Scientist: The target is the RecX family transcriptional regulator from Oenococcus oeni.

Target sequence: RLKDEKYLDDKIYAENFVRTQANLQAAGPLVISQKLKLVGIPNTDIEAALAVYETNDQMENALSLAEKYQKHYSKNSIIKQKQKINQALYTKGYDSDLIKATIDKLVFEEDNKQQLE

Starting binder: EEEEEEEEERERGKHLAMPVNDIIREAEEEGDKYSEEELIEALRDFEEFLEEFLSVNPGVEEAREALEKLRRLIEEVRRRRRR

The predicted pose of the binder on its target:
Amino acid sequence: RLKDEKYLDDKIYAENFVRTQANLQAAGPLVISQKLKLVGIPNTDIEAALAVYETNDQMENALSLAEKYQKHYSKNSIIKQKQKINQALYTKGYDSDLIKATIDKLVFEEDNKQQLE
Amino acid sequence: EEEEEEEEERERGKHLAMPVNDIIREAEEEGDKYSEEELIEALRDFEEFLEEFLSVNPGVEEAREALEKLRRLIEEVRRRRRR
Repeated sequence: RLKDEKYLDDKIYAENFVRTQANLQAAGPLVISQKLKLVGIPNTDIEAALAVYETNDQMENALSLAEKYQKHYSKNSIIKQKQKINQALYTKGYDSDLIKATIDKLVFEEDNKQQLE
Repeated sequence: EEEEEEEEERERGKHLAMPVNDIIREAEEEGDKYSEEELIEALRDFEEFLEEFLSVNPGVEEAREALEKLRRLIEEVRRRRRR
């Protein structure tokens, strides 16, 4: 049984799509997977392509995005900042364990309040 | 095929519910550091997000439970101010 030429193109397409989305859009793996499914890429090719998107790279992208939201909402309460970061990372397609780890790495103003005493 | 879609919806519900539990815990443990307006603003924003999620994914029990916890916390915060 010969492989379909479109099947081979699917693997290359998925690999390029993951790289582009991760590097240019800071997208997380869940959204990347969903978008690949919508264009008809087989799940096995999606999983193979996402294996290259390592947890360390995901964390770097998530942290960069979270820091931007933290600055944008810097005049808001810390709980609102955390809530907005949660929504943003979820919408970008990062899983909940990575979102929690990302927020735990952030430094919020409450760590600096005791310096005023 | 349908079974795969249902499993993906359940996994997304678990993904969503876990971050909401962290926000609820922050409000419960650190709530005294925030004004009522700050707490309500953040918690209601998350409530609205969960309501939209459940309208599309109604079978996700963990998200429904988180929404109920969130609503009770909002009521509790409002009651503190009236006393």

All structures and outcomes here are computed, not measured.

Does the F49H variant outperform the starting binder?

Colleague: No, it is predicted to underperform. Neither design settles into a reliable pose, so contacts cannot explain why histidine fares worse here in helix 2.

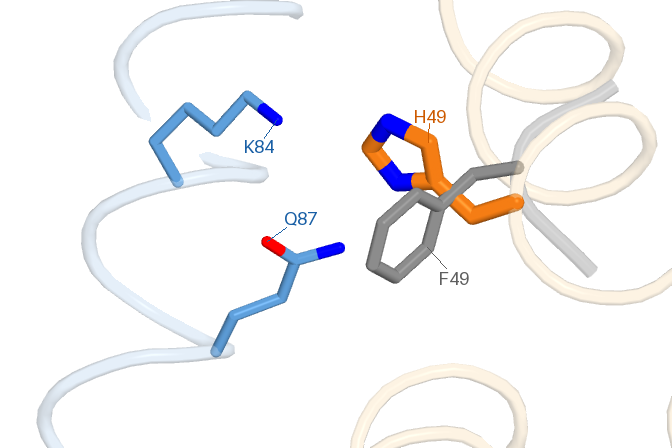
F49H near target Lys84 and Gln87, with the old binder laid onto the new pose, the old side chain gray, the new one orange and target residues blue. The close-ups each come from a single predicted structure, whose polar contacts are dashed; the text goes by what most predictions agree on, which may be fewer bonds.

Scientist: If you tried D45F with F49Y, what outcome would you anticipate?

Colleague: A decline in predicted binding. With these aromatic edits in helix 2, the binder's placement remains too uncertain to interpret. The starting design stays the current lead.

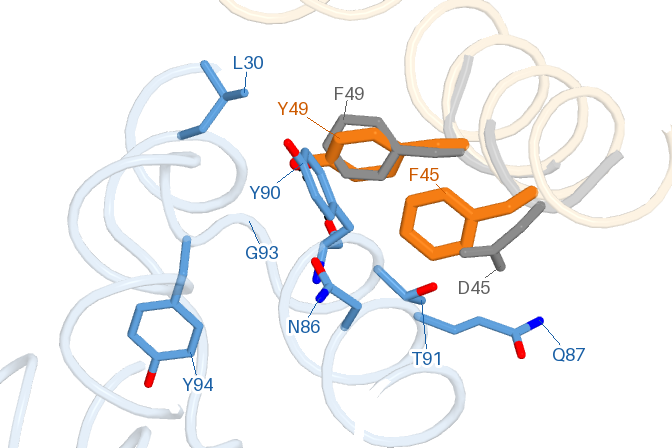
D45F and F49Y near target Asn86, Gln87 and Tyr90, with the old binder laid onto the new pose.

Scientist: In which direction do I23F and F46W together shift affinity?

Colleague: Upward; predicted affinity rises, and a well-defined pose appears. Binder Phe23 in helix 1 rests against target Ile79 and Gln83, while Trp46 in helix 2 covers target Gln83, Asn86 and Gln87. The larger rings plausibly give both helices a broad footing on one target helix, though neither edit can take sole credit. Both carry forward.

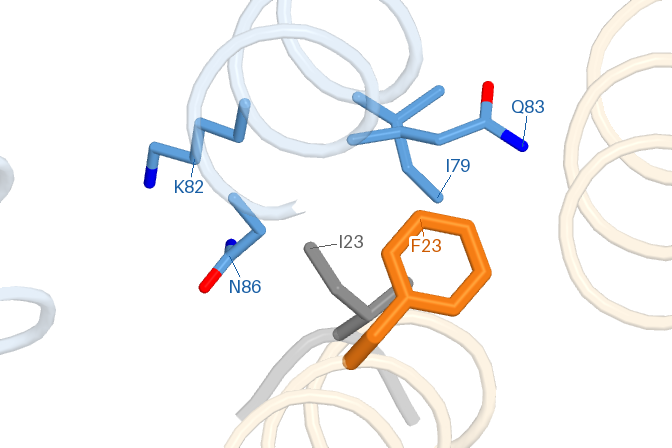
I23F beside target Ile79, Lys82, Gln83 and Asn86.

Scientist: What happens to binding if we go with F49L?

Colleague: It is predicted to weaken. Binder Phe49 lies against target Gln87 and Tyr90, and with leucine the pose becomes uncertain. Leucine is also hydrophobic, so the flat ring may be what suits the target's tyrosine. Phe49 stays.

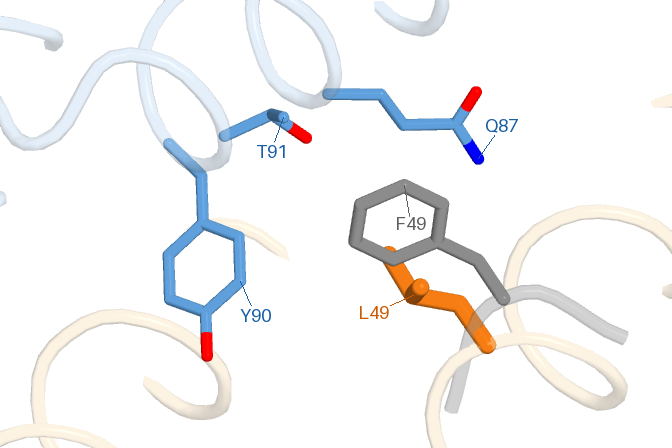
F49L beside target Gln87, Tyr90 and Thr91.

Scientist: Would F23I with W46Y tighten or loosen the grip on the target?

Colleague: Loosen it greatly, the predictions say. The packing along target Ile79, Gln83, Asn86 and Gln87 gives way to an ill-defined pose. Isoleucine and tyrosine probably offer too little surface between them, and the current lead stands.

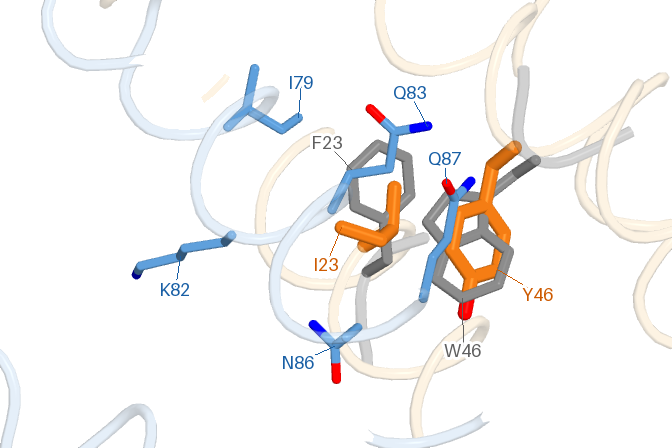
W46Y and F23I with target Ile79, Gln83, Asn86 and Gln87.

Scientist: Does a variant with F23Q and W46S outperform the current lead?

Colleague: No, its computed binding is far worse. Both rings that lie along the target helix around Gln83 become smaller polar groups, and no dependable pose remains. This again suggests that the aromatic pair anchors the binder, so it stays.

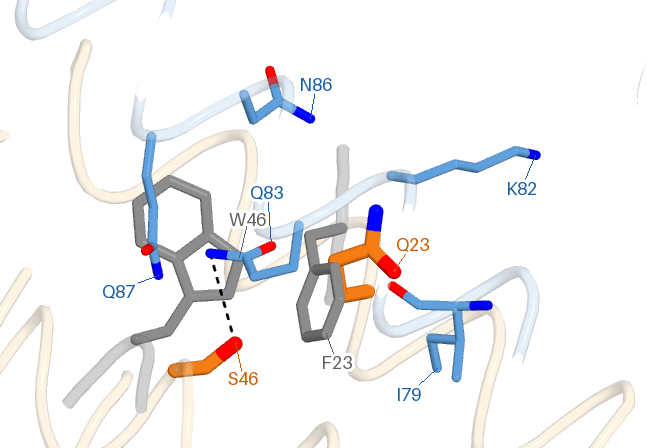
W46S and F23Q with target Ile79, Gln83, Asn86 and Gln87.

Scientist: What would you anticipate from P19L?

Colleague: A large predicted improvement. Binder Pro19 in helix 1 touches target Asn86 and Ser96, whereas leucine reaches Tyr90, Ser96 and Ile99. Binder Arg12 gains a backbone hydrogen bond to target Tyr90, and binder Asp45 takes over from Ala42 in hydrogen bonding to target Gln83. Leucine likely fills this partly hydrophobic patch better, while restoring the backbone hydrogen bond that proline denies a helix. It joins the current lead.

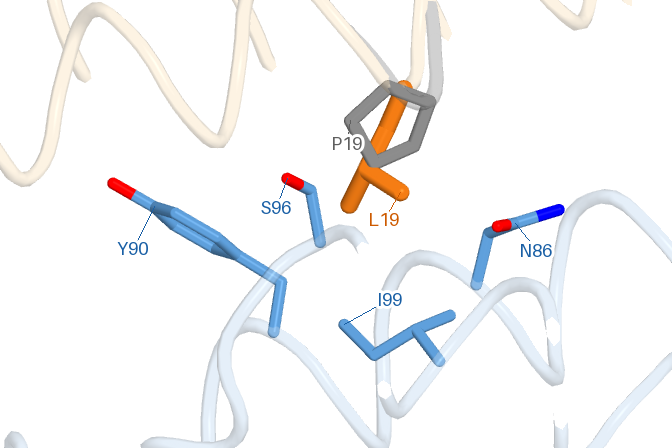
P19L among target Asn86, Tyr90, Ser96 and Ile99.

Scientist: Which way does E41D shift affinity?

Colleague: Neither way; predicted affinity is about unchanged. In helix 2, the shorter aspartate stops packing against target Lys80 but keeps the salt bridge, and binder Asp45 forms another to that lysine. Charge may matter more than length in this step. Glu41 remains.

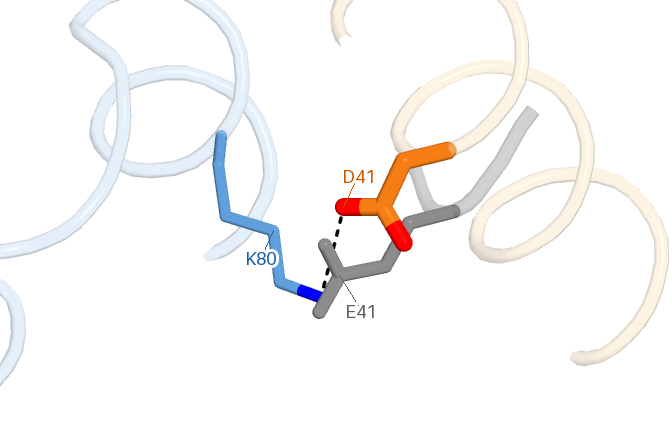
E41D next to target Lys80.

Scientist: What happens if we go with L19P and K33N?

Colleague: Modelled binding gets much weaker. Proline trades target Tyr90, Ser96 and Ile99 for Asn86, and binder Arg12 loses its packing against target Leu30 and its backbone bond to Tyr90. Further along helix 1, asparagine gives up Lys33's salt bridge to target Glu110. Undoing P19L could explain much of the drop, though K33N may contribute. Neither is kept.

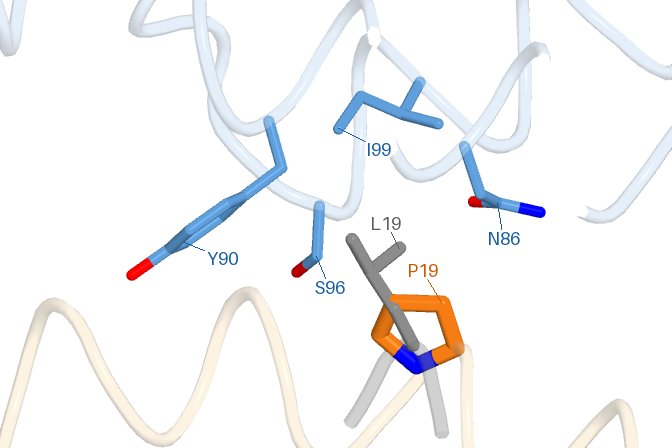
L19P among target Asn86, Tyr90, Ser96 and Ile99.

Scientist: Would R12Y with W46H tighten or loosen the grip?

Colleague: It is expected to loosen sharply. In the current lead, Arg12 in helix 1 lies against target Leu30 and Tyr90 and hydrogen bonds to the latter, while binder Trp46 spans target Gln83, Asn86 and Gln87. The variant has no reliable pose and is dropped. Tyrosine may not reproduce arginine's flexible reach, and histidine is smaller than tryptophan, but their effects cannot be separated.

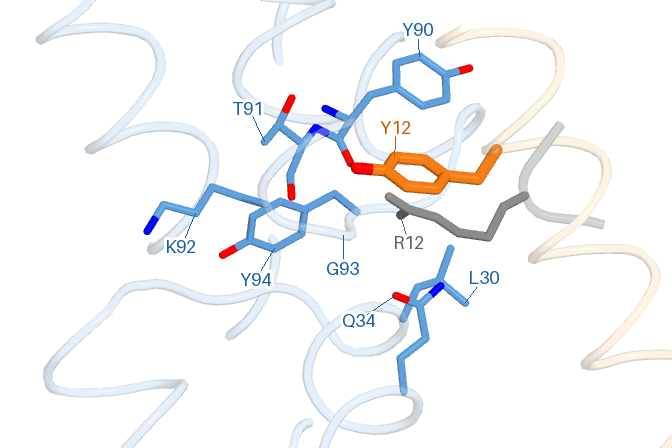
R12Y near target Leu30, Gln34 and Tyr90.

Scientist: Does the variant with Y34F and F49W outperform the current lead?

Colleague: No, they are predicted to perform alike. In the binder's loop, Phe34 keeps contact with target Ile79 but loses Ser77. Binder Trp49 meets target Gln87 and Tyr90 just as phenylalanine does, and other contacts come and go. A larger ring seems tolerated at position 49, but neither edit carries forward.

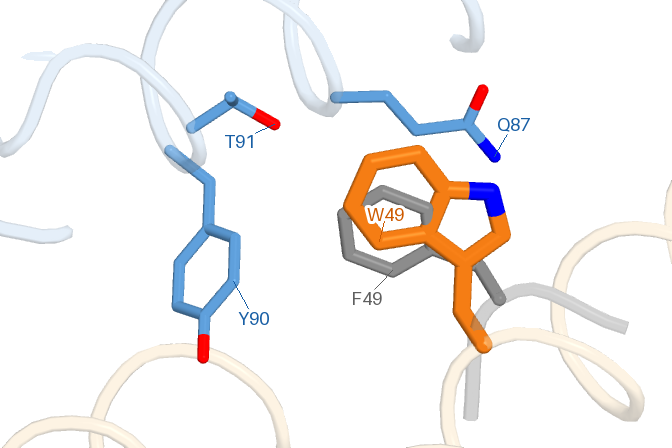
F49W beside target Gln87, Tyr90 and Thr91.

Scientist: In which direction do E26K and E41S move affinity?

Colleague: Downward; predicted affinity drops steeply. Binder Glu26 in helix 1 and Glu41 form salt bridges with target Lys82 and Lys80 respectively, and the edits leave the pose uncertain. Placing a positive charge by one lysine while removing the acid by the other probably suits this basic surface poorly. Both glutamates stay.

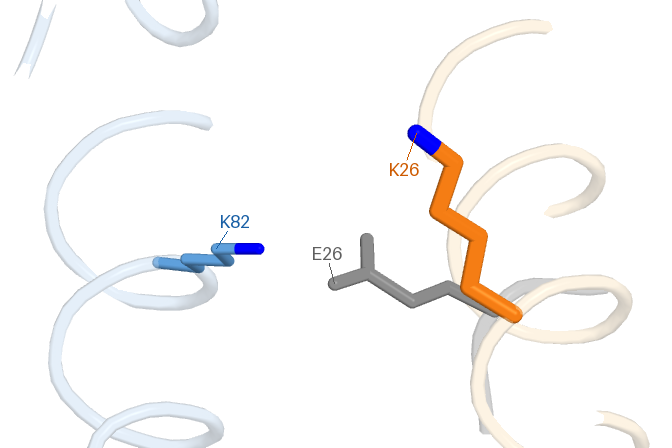
E26K near target Lys82, with the variant laid onto the earlier design's pose.

Scientist: If you tried E8Y with D45G, what would you anticipate?

Colleague: An improvement in computed binding. In helix 1, binder Glu8's salt bridge to target Lys37 gives way to Tyr8 lying against target Gln34, while binder Glu4 now touches Lys37. Binder Asp45's hydrogen bonds to target Gln83 and Gln87 and its salt bridge to Lys84 are replaced by a bond from the glycine backbone to Gln87. Binder Glu41 also loses its bridge to target Lys80.

Exposed salt bridges can be worth little, so new aromatic packing or a closer approach by helix 2 may outweigh them. This step isolates neither edit, and both enter the current lead.

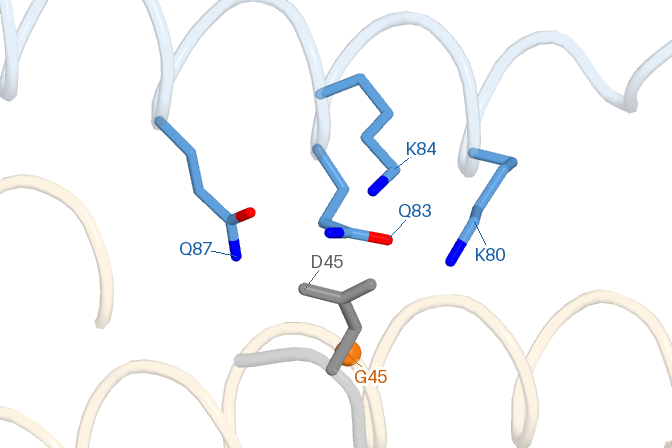
D45G with target Lys80, Gln83, Lys84 and Gln87.

Scientist: What happens to binding with E26L and E68A?

Colleague: Nothing really; the prediction is roughly unchanged. Binder Leu26 only grazes target Lys82, and position 68 in helix 3 makes no lasting target contact either way. The Glu26 salt bridge therefore looks dispensable, hinting that the drop with E26K and E41S reflects charge reversal, the loss of Glu41, or both. The current lead stands.

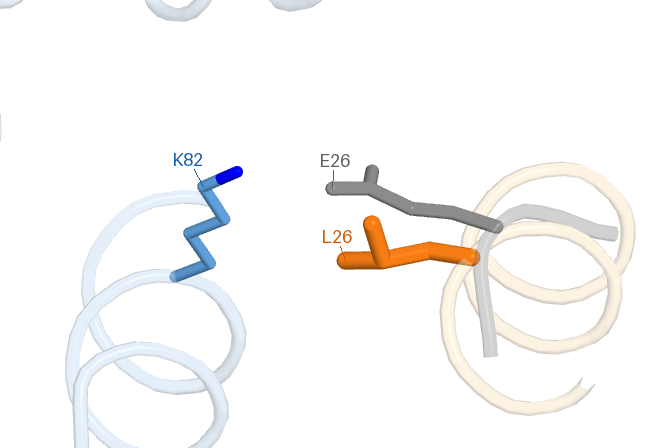
E26L next to target Lys82.

Scientist: Would F23W with G45S tighten or loosen the grip?

Colleague: Loosen it considerably, by prediction. Binder Trp23 gains a hydrogen bond to the backbone of target Ile79 but loses Lys82. Binder Ser45 merely brushes target Gln83, Lys84 and Gln87, without glycine's backbone bond. Binder Tyr34 also loses its hydrogen bond to target Ile79, although the Glu41 salt bridge returns. Extra bulk at either position may unseat the binder, and neither edit is kept.

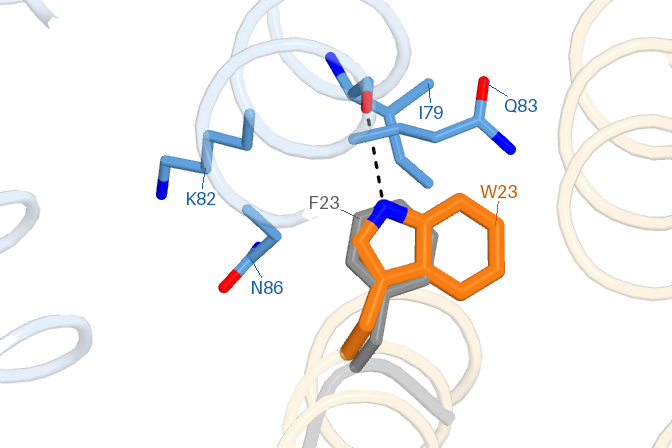
F23W beside target Ile79, Lys82, Gln83 and Asn86.

Scientist: Does the variant with M18L and L19F outperform the current lead?

Colleague: No, it is predicted to underperform by a wide margin. Binder position 18 only skims the target before and after, and Phe19 meets the same target residues as leucine: Tyr90, Ser96 and Ile99. However, nearby binder His15 loses its packing against target Asp95 and its hydrogen bonds to Ser96. The bigger ring may push helix 1 outward, though M18L could share the blame. Both are discarded.

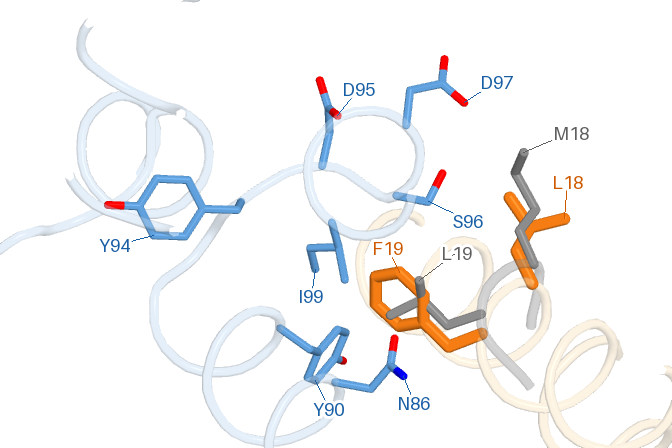
L19F and M18L with target Tyr90, Asp95, Ser96, Asp97 and Ile99.

Scientist: Which design comes out best overall?

Colleague: The one carrying E8Y, P19L, I23F, D45G and F46W. It is predicted to bind far better than the start, with a confidently modelled interface.

Its sequence: EEEEEEEYERERGKHLAMLVNDFIREAEEEGDKYSEEELIEALRGWEEFLEEFLSVNPGVEEAREALEKLRRLIEEVRRRRRR

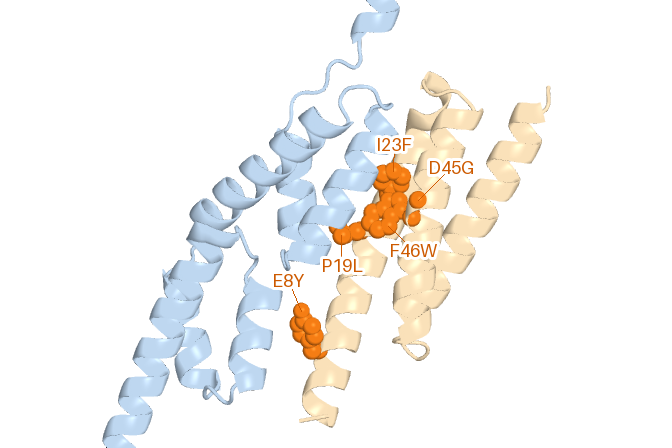
The whole final complex, with the target pale blue, the binder pale orange and side chains that differ from the start as orange spheres.

Scientist: So what does this target want from a binder?

Colleague: The predictions favor well-sized hydrophobic side chains along the target helix from Ile79 to Tyr90: binder Phe23 and Trp46 as a pair, phenylalanine or perhaps tryptophan at 49, and Leu19 reaching target Tyr90 and Ile99. Around that core, they favor keeping binder Arg12 and His15, which hydrogen bond to target Tyr90 and Ser96, combining binder Tyr8 with Gly45, and probably retaining an acid at 41 near target Lys80.

They disfavor proline at binder position 19, leucine or histidine at 49, and shrinking the aromatic pair. Judging from paired edits only, they also caution against a positive charge facing target Lys82 and extra bulk at binder positions 19, 23 or 45.